We began with a nanobody of 124 residues, modelled against 2,4-dihydroxyhept-2-ene-1,7-dioic acid aldolase from Vibrio.

The target: MGPFATETIIQSEHASKYLTVLCRHFARKVDAKWNETSGTVYFPVGVTTMTVSDEANLLTIQCVSDTKQQLEHQKLIISEHIDTYSRRETIEVCWSND

The starting design: QVQLQESGGGLVQTGGSLRLSCKASGRTSSIRVMAWSRQAPGKQREFVASILWSNGNTYYSGSVKGRFTVSRDNAKETVYLQMNDLKPEDSAVYYCAADASRRVGGYIRTQMYWGRGTQVTVSS

The predicted pose of the binder on its target:
Amino acid sequence: MGPFATETIIQSEHASKYLTVLCRHFARKVDAKWNETSGTVYFPVGVTTMTVSDEANLLTIQCVSDTKQQLEHQKLIISEHIDTYSRRETIEVCWSND
Amino acid sequence: QVQLQESGGGLVQTGGSLRLSCKASGRTSSIRVMAWSRQAPGKQREFVASILWSNGNTYYSGSVKGRFTVSRDNAKETVYLQMNDLKPEDSAVYYCAADASRRVGGYIRTQMYWGRGTQVTVSS
């Protein structure tokens, strides 16, 4: 019985850039809305929200899905794309439900 | 509600060291990240360092990397900023910050809390 949720917190001076790049990328395929400090992406498997704190250099990514399988799928999508866009720095994505 | 109390600021000569402390109180179990920022006269506040509460991962601004170390107490309610090889450009008011969460209905909501700051002055 859902919903199922998880989050990851990324420490980077590029937090706002990652939010923008991720949301822009996903907007090519799914509904997404964002600005410099917040974003929401509506995947078929669930909803991802992103929040930036520029003062603390944080990007918080929260995923919510109706099923556990969908949540794990959403986590994989996000993790793979963070790896793609963060090549200049080493970012380890740790999810709260791991 | 989270309250933050910084201590350890002061006057130190170039090349010297200081250790800042920040004690958190209140709903400290909701803390996800602790951070240090600083603000020099006439400048915007800038990020210095942060530490994740869950796993201890740290992140540093380029200007302090290799000289400053952020750490946390085993008690998990105090963070430290060890500042070594201090330079005049490190002079600023240093602020402790906490990013904390709470559940509101079925949603997780986050909020930043800030301390009042502690002055660090590095003389030449």

The nanobody lay across the target's strands. Numbering each chain sequentially, its CDR1 residue Arg32 formed a salt bridge with target Glu7, while Val33 rested on a hydrophobic patch, target Ile9 and Leu58. CDR2 gathered around target Gln11, and CDR3 touched target Ala56 and Leu58. The framework met the target's Glu55, Ala56 and Asn57. Every structure and binding effect here came from computation, not experiment.

## Mutant 1: p.Arg103Phe

Each mutant was built on the best nanobody so far, the parent sequence. The first replaced CDR3's Arg103, which had no lasting contact with the target. Computed binding stayed about level. The phenylalanine leaned on target Gln62, so a new contact did not guarantee a gain, and the mutation was dropped.

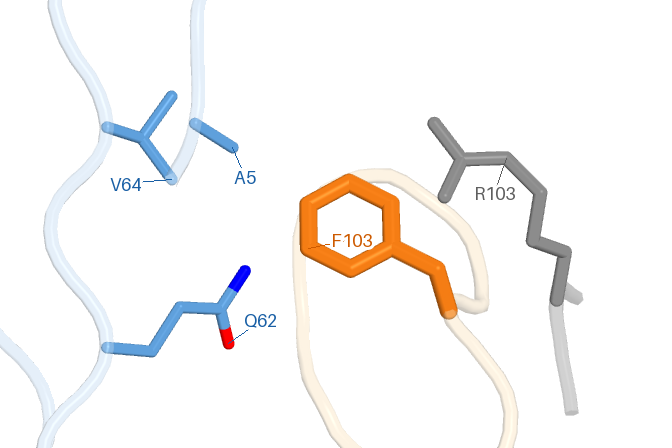
The site of p.Arg103Phe, with the old side chain gray, the new one orange, and target Ala5, Gln62 and Val64 blue. Only one of the repeated predictions is pictured each time, with dashes for its possible hydrogen bonds; the text follows the consensus of the predictions, so the two can differ.

## Mutant 2: p.Leu52Phe and p.Ile108Val

In CDR2, Leu52 lay against target Ile9 and Gln11, while CDR3's Ile108 only grazed target Gln62. With both replaced, computed binding went down sharply. Phe52 added target Leu58, and Val108 made a backbone hydrogen bond to Gln62, but the salt bridge to target Glu55 and hydrogen bonds to target Thr60 and Gln11 disappeared. Neither mutation could be blamed individually.

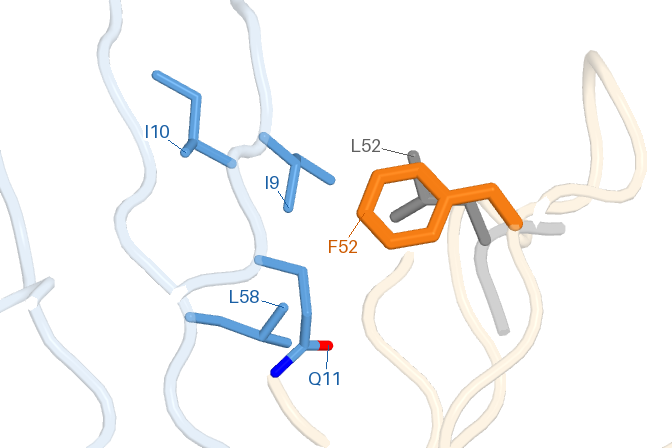
The p.Leu52Phe mutation beside target Ile9, Ile10, Gln11 and Leu58.

## Mutant 3: p.Leu52Phe and p.Arg102Ser

Leu52, on target Ile9 and Gln11, again became phenylalanine, now alongside a change at CDR3's Arg102, which had no stable target partner. Computed binding went up, and this became the parent sequence. The ring again reached target Leu58, while Ser102 stayed unengaged. Fuller coverage of the patch may have helped, though neither mutation was tested alone. The same polar bonds vanished as in mutant 2, casting suspicion on Val108 for that earlier drop.

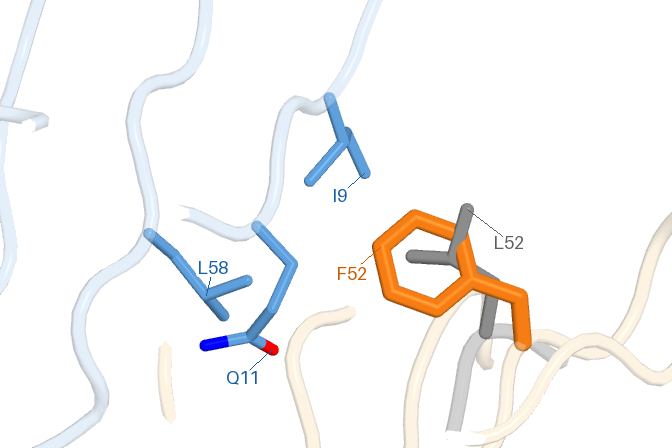
The p.Leu52Phe mutation with target Ile9, Gln11 and Leu58.

## Mutant 4: p.Ser50Gly

Ser50 in CDR2 hydrogen-bonded to target Gln11. Glycine sent computed binding far down, and the nanobody could no longer be placed reliably. Losing the hydroxyl probably removed an anchor, and glycine's flexibility may also have loosened CDR2.

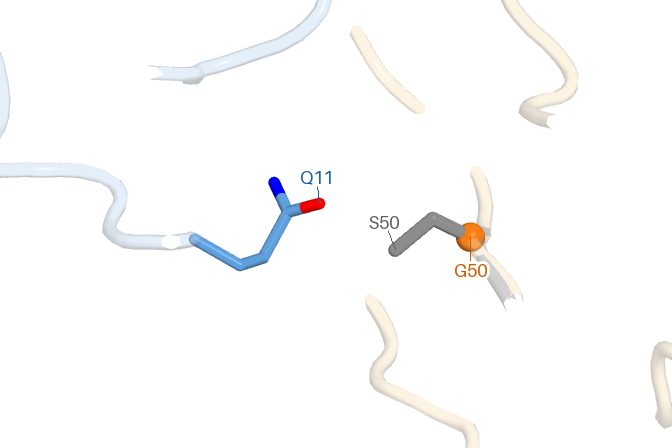
The p.Ser50Gly mutant laid onto the earlier design's pose, with target Gln11.

## Mutant 5: p.Ile108Leu

In the parent sequence, Ile108 now nestled among target Ala5, Thr6, Glu7 and Gln62, with a backbone hydrogen bond to the last. Computed binding went down steeply with its isomer. Leucine kept that bond but packed only against Glu7, and binder Ser101 and Arg103 lost their hydrogen bonds to the target. Isoleucine's particular shape seemed to seat the surrounding loop.

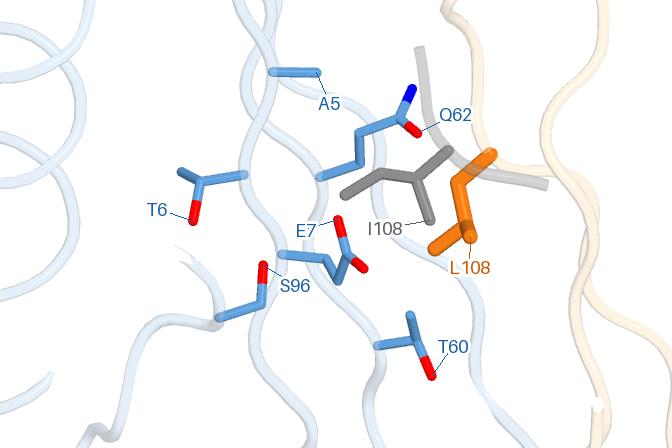
The p.Ile108Leu mutation amid target Ala5, Thr6, Glu7, Thr60, Gln62 and Ser96.

## Mutant 6: p.Phe52Val and p.Thr110Leu

Phe52 covered target Ile9, Gln11 and Leu58, and CDR3's Thr110 hydrogen-bonded to target Gln62. This pair took computed binding down a long way. The nanobody shifted, Val52 fell short of Leu58, and Leu110 traded the hydrogen bond for contact with target Thr51 and Thr60. Either the missing ring or the missing hydroxyl could have been responsible.

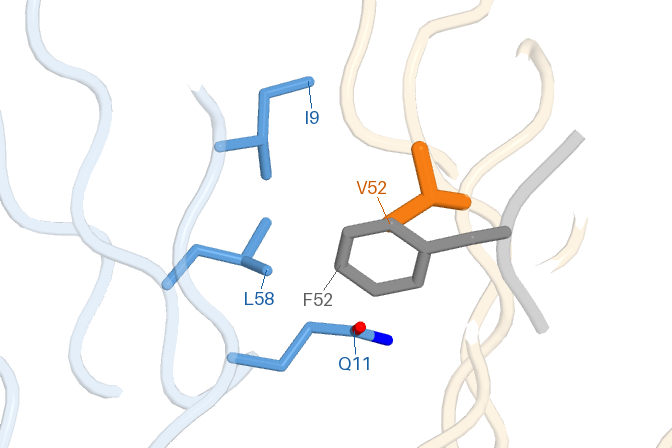
The p.Phe52Val mutation near target Ile9, Gln11 and Leu58.

## Mutant 7: p.Asp99Val

CDR3's Asp99 brushed target Ile9, Leu58 and Thr60. With valine, computed binding went up greatly, and the mutation joined the parent sequence. Val99 itself only skimmed Ile9 and Leu58, while binder Asn57 gained a hydrogen bond to target Glu92. Direct packing explained little. More likely, the benefit came from removing a charge beside the hydrophobic patch, where a carboxylate would shed water without finding a good partner.

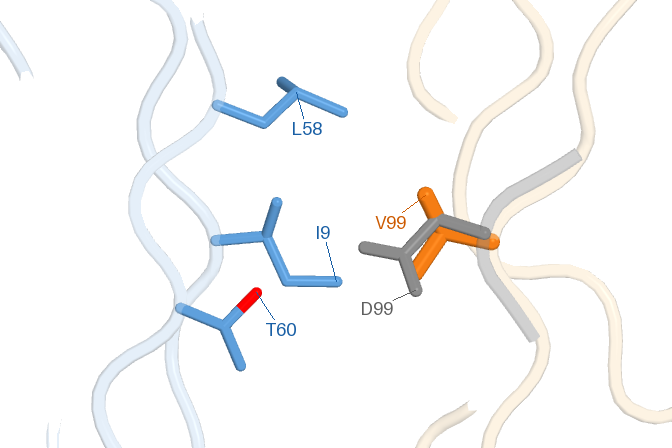
The p.Asp99Val mutation with target Ile9, Leu58 and Thr60.

## Mutant 8: p.Gly106Tyr

Gly106 in CDR3 made glancing contact with target Pro3, Phe4 and Ala5. Computed binding hardly moved with tyrosine, which was not kept. The ring settled on Pro3, but binder Ile108 lost its packing against target Gln62, so gain and loss may have cancelled.

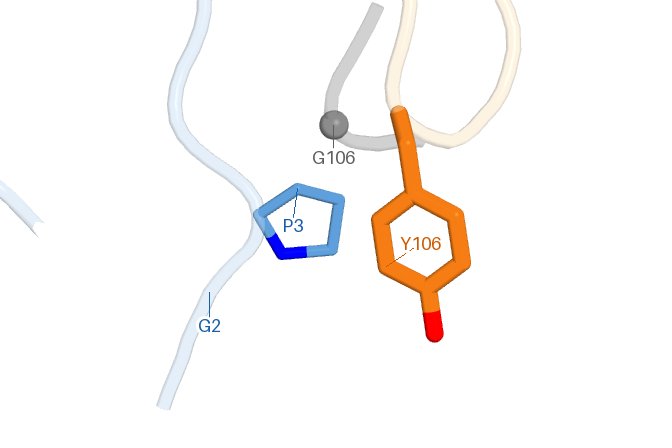
The p.Gly106Tyr mutation beside target Gly2 and Pro3.

## Mutant 9: p.Ser101Val

CDR3's Ser101 offered a hydrogen bond to target Glu7. When it became valine, computed binding went down heavily. Valine touched Glu7 but could not bond to it, and binder Thr110 lost its own hydrogen bond there. The carboxylate was probably left short of polar partners.

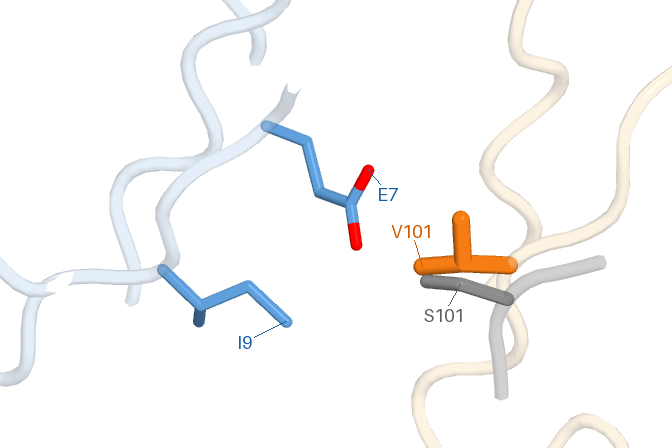
The p.Ser101Val mutation next to target Glu7 and Ile9.

## Mutant 10: p.Phe52Val

Here Phe52, spanning target Ile9, Gln11 and Leu58, became valine with no accompanying change. Computed binding went far down. Val52 held no consistent contact, and binder Asn57 lost its bond to target Glu92. This mutation was therefore damaging by itself, presumably because valine was too short to cover the patch.

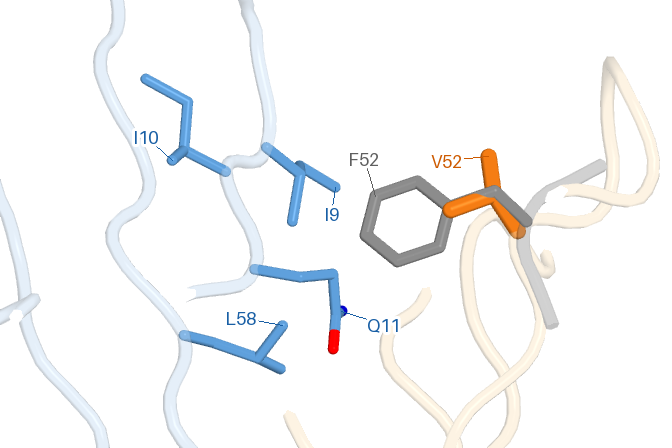
The p.Phe52Val mutation with target Ile9, Ile10, Gln11 and Leu58.

## Mutant 11: p.Phe52Arg and p.Val99Glu

Phe52 rested on target Ile9, Gln11 and Leu58, with Val99 lightly touching Ile9 and Leu58. The two replacements drove computed binding down severely. No dependable pose emerged, so new contacts could not be assigned. Charges plausibly suited this hydrophobic surface poorly, although each mutation's share remained unknown.

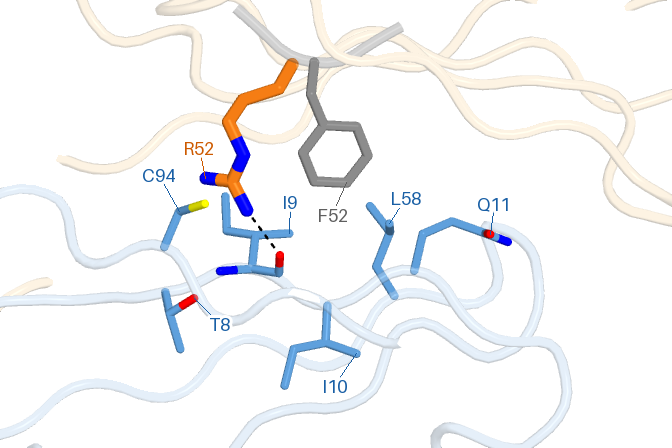
The p.Phe52Arg mutation with target Thr8, Ile9, Ile10, Gln11, Leu58 and Cys94.

## Mutant 12: p.Tyr59Trp

Tyr59 in CDR2 leaned against target Gln11. Tryptophan left computed binding essentially unchanged, and the parent sequence stood. It made the same contact, suggesting that either aromatic ring could serve.

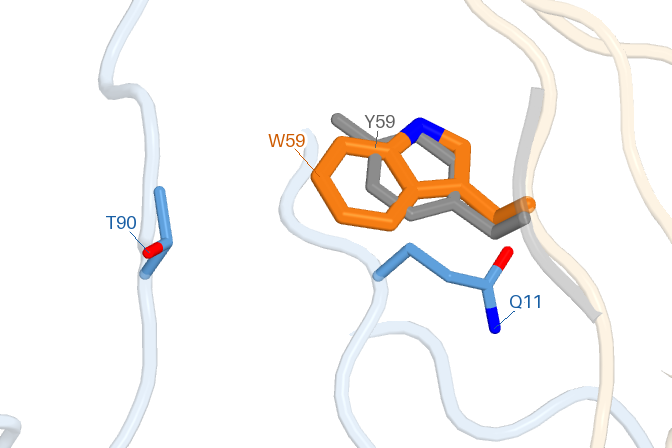
The p.Tyr59Trp mutation near target Gln11 and Thr90.

## Mutant 13: p.Phe52Asp and p.Tyr59Trp

Both original rings touched target Gln11, and Phe52 also met target Ile9 and Leu58. Computed binding went down. Trp59 stayed on Gln11, but Asp52 found no steady partner, and a salt bridge from binder Arg32 to target Glu7 did not make up the difference. Because tryptophan alone had been neutral, aspartate was the likelier cause. The contacts did not establish why this drop was smaller than with Val52.

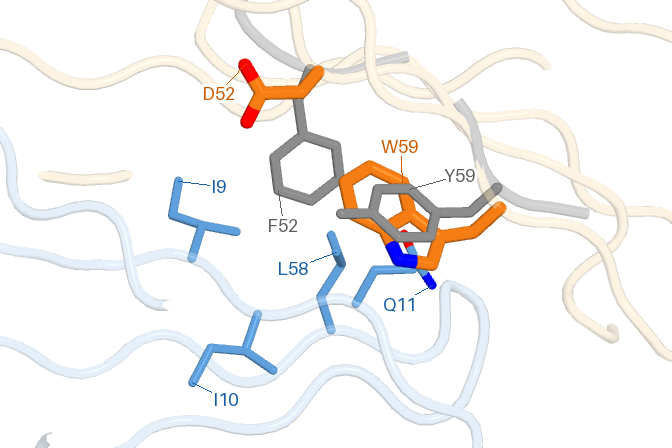
The p.Phe52Asp and p.Tyr59Trp mutations with target Ile9, Ile10, Gln11 and Leu58.

## Mutant 14: p.Tyr107Leu

CDR3's Tyr107 lay over target Pro3 and Val64. Computed binding held roughly steady with leucine, which was not carried forward. Leu107 retained only Val64, while binder Arg103 picked up target Asp98. A smaller hydrophobic side chain apparently sufficed here.

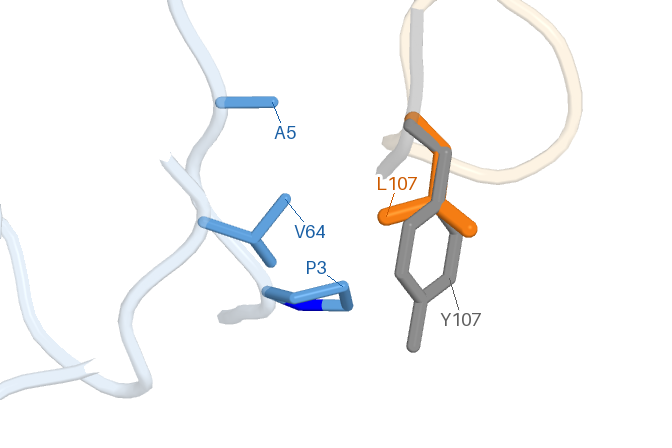
The p.Tyr107Leu mutation beside target Pro3, Ala5 and Val64.

## Mutant 15: p.Ser50Leu

Ser50, hydrogen-bonded to target Gln11, next became leucine. Computed binding went down by a wide margin. The nanobody adopted a different pose, with Leu50 just grazing target Pro3 and Ala5. Both glycine and leucine had now fared badly, which suggested a need for a small hydrogen-bonding side chain.

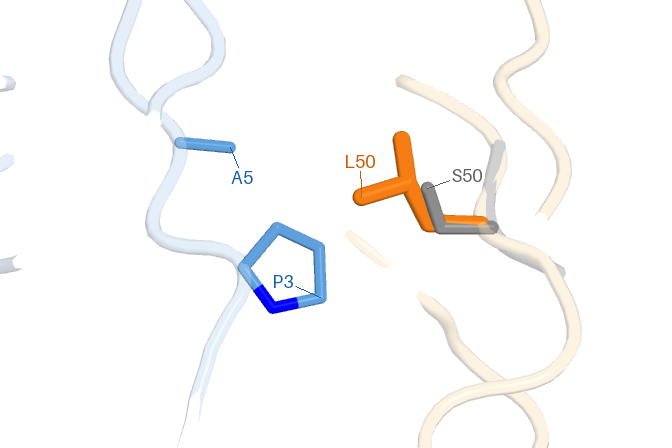
The p.Ser50Leu mutation with target Pro3 and Ala5, the old binder laid onto the new pose.

## Mutant 16: p.Asn55Tyr and p.Tyr59Val

Within CDR2, Asn55 hydrogen-bonded to target Glu92, and Tyr59 rested on target Gln11. Changing both brought computed binding sharply down. Tyr55 met target Cys94 instead, and Val59 still touched Gln11. Binder Asn57 also let go of Glu92, and Phe52 slipped off target Leu58. The loop's hold had probably loosened, through either mutation or both.

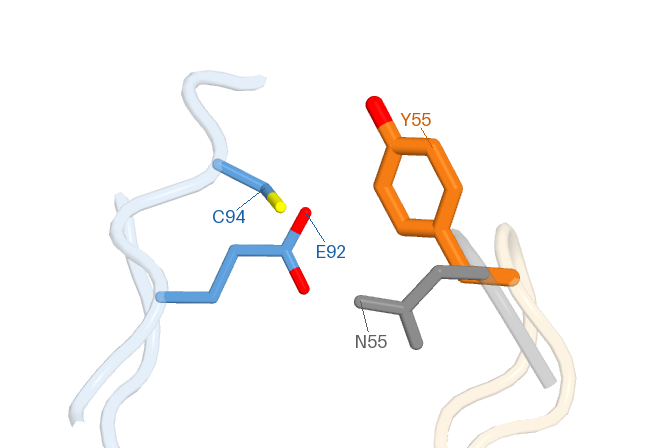
The p.Asn55Tyr mutation near target Glu92 and Cys94.

## Mutant 17: p.Ile108Leu and p.Met112Pro

In CDR3, Ile108 fitted against target Ala5, Thr6, Glu7 and Gln62, and Met112 touched target Ser53. Computed binding went down drastically, and the model gave no trustworthy placement. Leucine had already been costly alone. Proline may have strained the backbone too, but its contribution could not be separated.

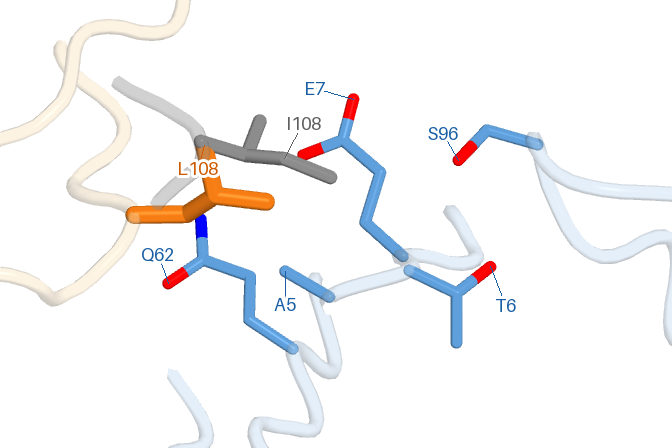
The p.Ile108Leu mutation with target Ala5, Thr6, Glu7, Gln62 and Ser96.

## Mutant 18: p.Ser101Tyr

Ser101, a hydrogen-bond partner of target Glu7, was exchanged for tyrosine. Computed binding went a long way down. The ring touched target Glu7, Ile9 and Ser96, and binder Thr110 gained contacts, but serine's bond was gone. Binder Arg103 and Ile108 both released target Ala5, and Ile108 also left target Thr6. As with valine, packing seemed a poor substitute for a well-placed hydroxyl.

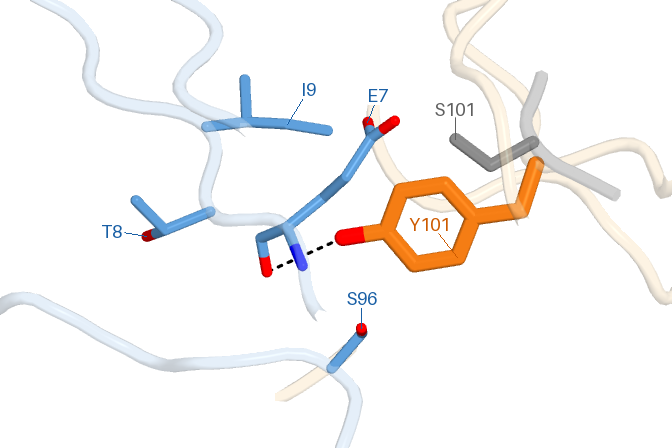
The p.Ser101Tyr mutation among target Glu7, Thr8, Ile9 and Ser96.

## What the predictions favored

The best design was mutant 7, carrying p.Leu52Phe, p.Asp99Val and p.Arg102Ser. Its computed binding was far above that of the starting design, and its interface was predicted with confidence.

Its sequence: QVQLQESGGGLVQTGGSLRLSCKASGRTSSIRVMAWSRQAPGKQREFVASIFWSNGNTYYSGSVKGRFTVSRDNAKETVYLQMNDLKPEDSAVYYCAAVASSRVGGYIRTQMYWGRGTQVTVSS

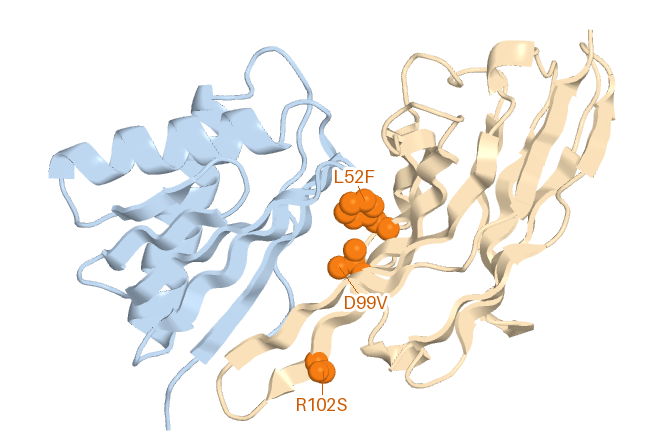
The whole final complex, with the target pale blue, the binder pale orange, and side chains that differ from the start as orange spheres.

At the target's Ile9 and Leu58 patch, the predictions favored hydrophobic partners: phenylalanine at binder position 52 and valine at 99. Around them, they favored small polar side chains, with binder Ser50 bonding to target Gln11 and binder Ser101 to target Glu7. Binder position 108 called for isoleucine's shape along the target strand from Ala5 to Glu7.

The best model also had hydrogen bonds from binder Asn55 and Asn57 to target Glu92, and from binder Thr110 to target Glu7 and Gln62, although their individual worth was never isolated. There was more latitude at binder position 59, which accepted another aromatic ring, and at 103, 106 and 107, which each tolerated the one replacement tried.

The predictions argued against shrinking the ring at binder position 52, placing charge beside the hydrophobic patch, reshaping Ile108, or giving up either serine's hydrogen bond, even in exchange for more packing.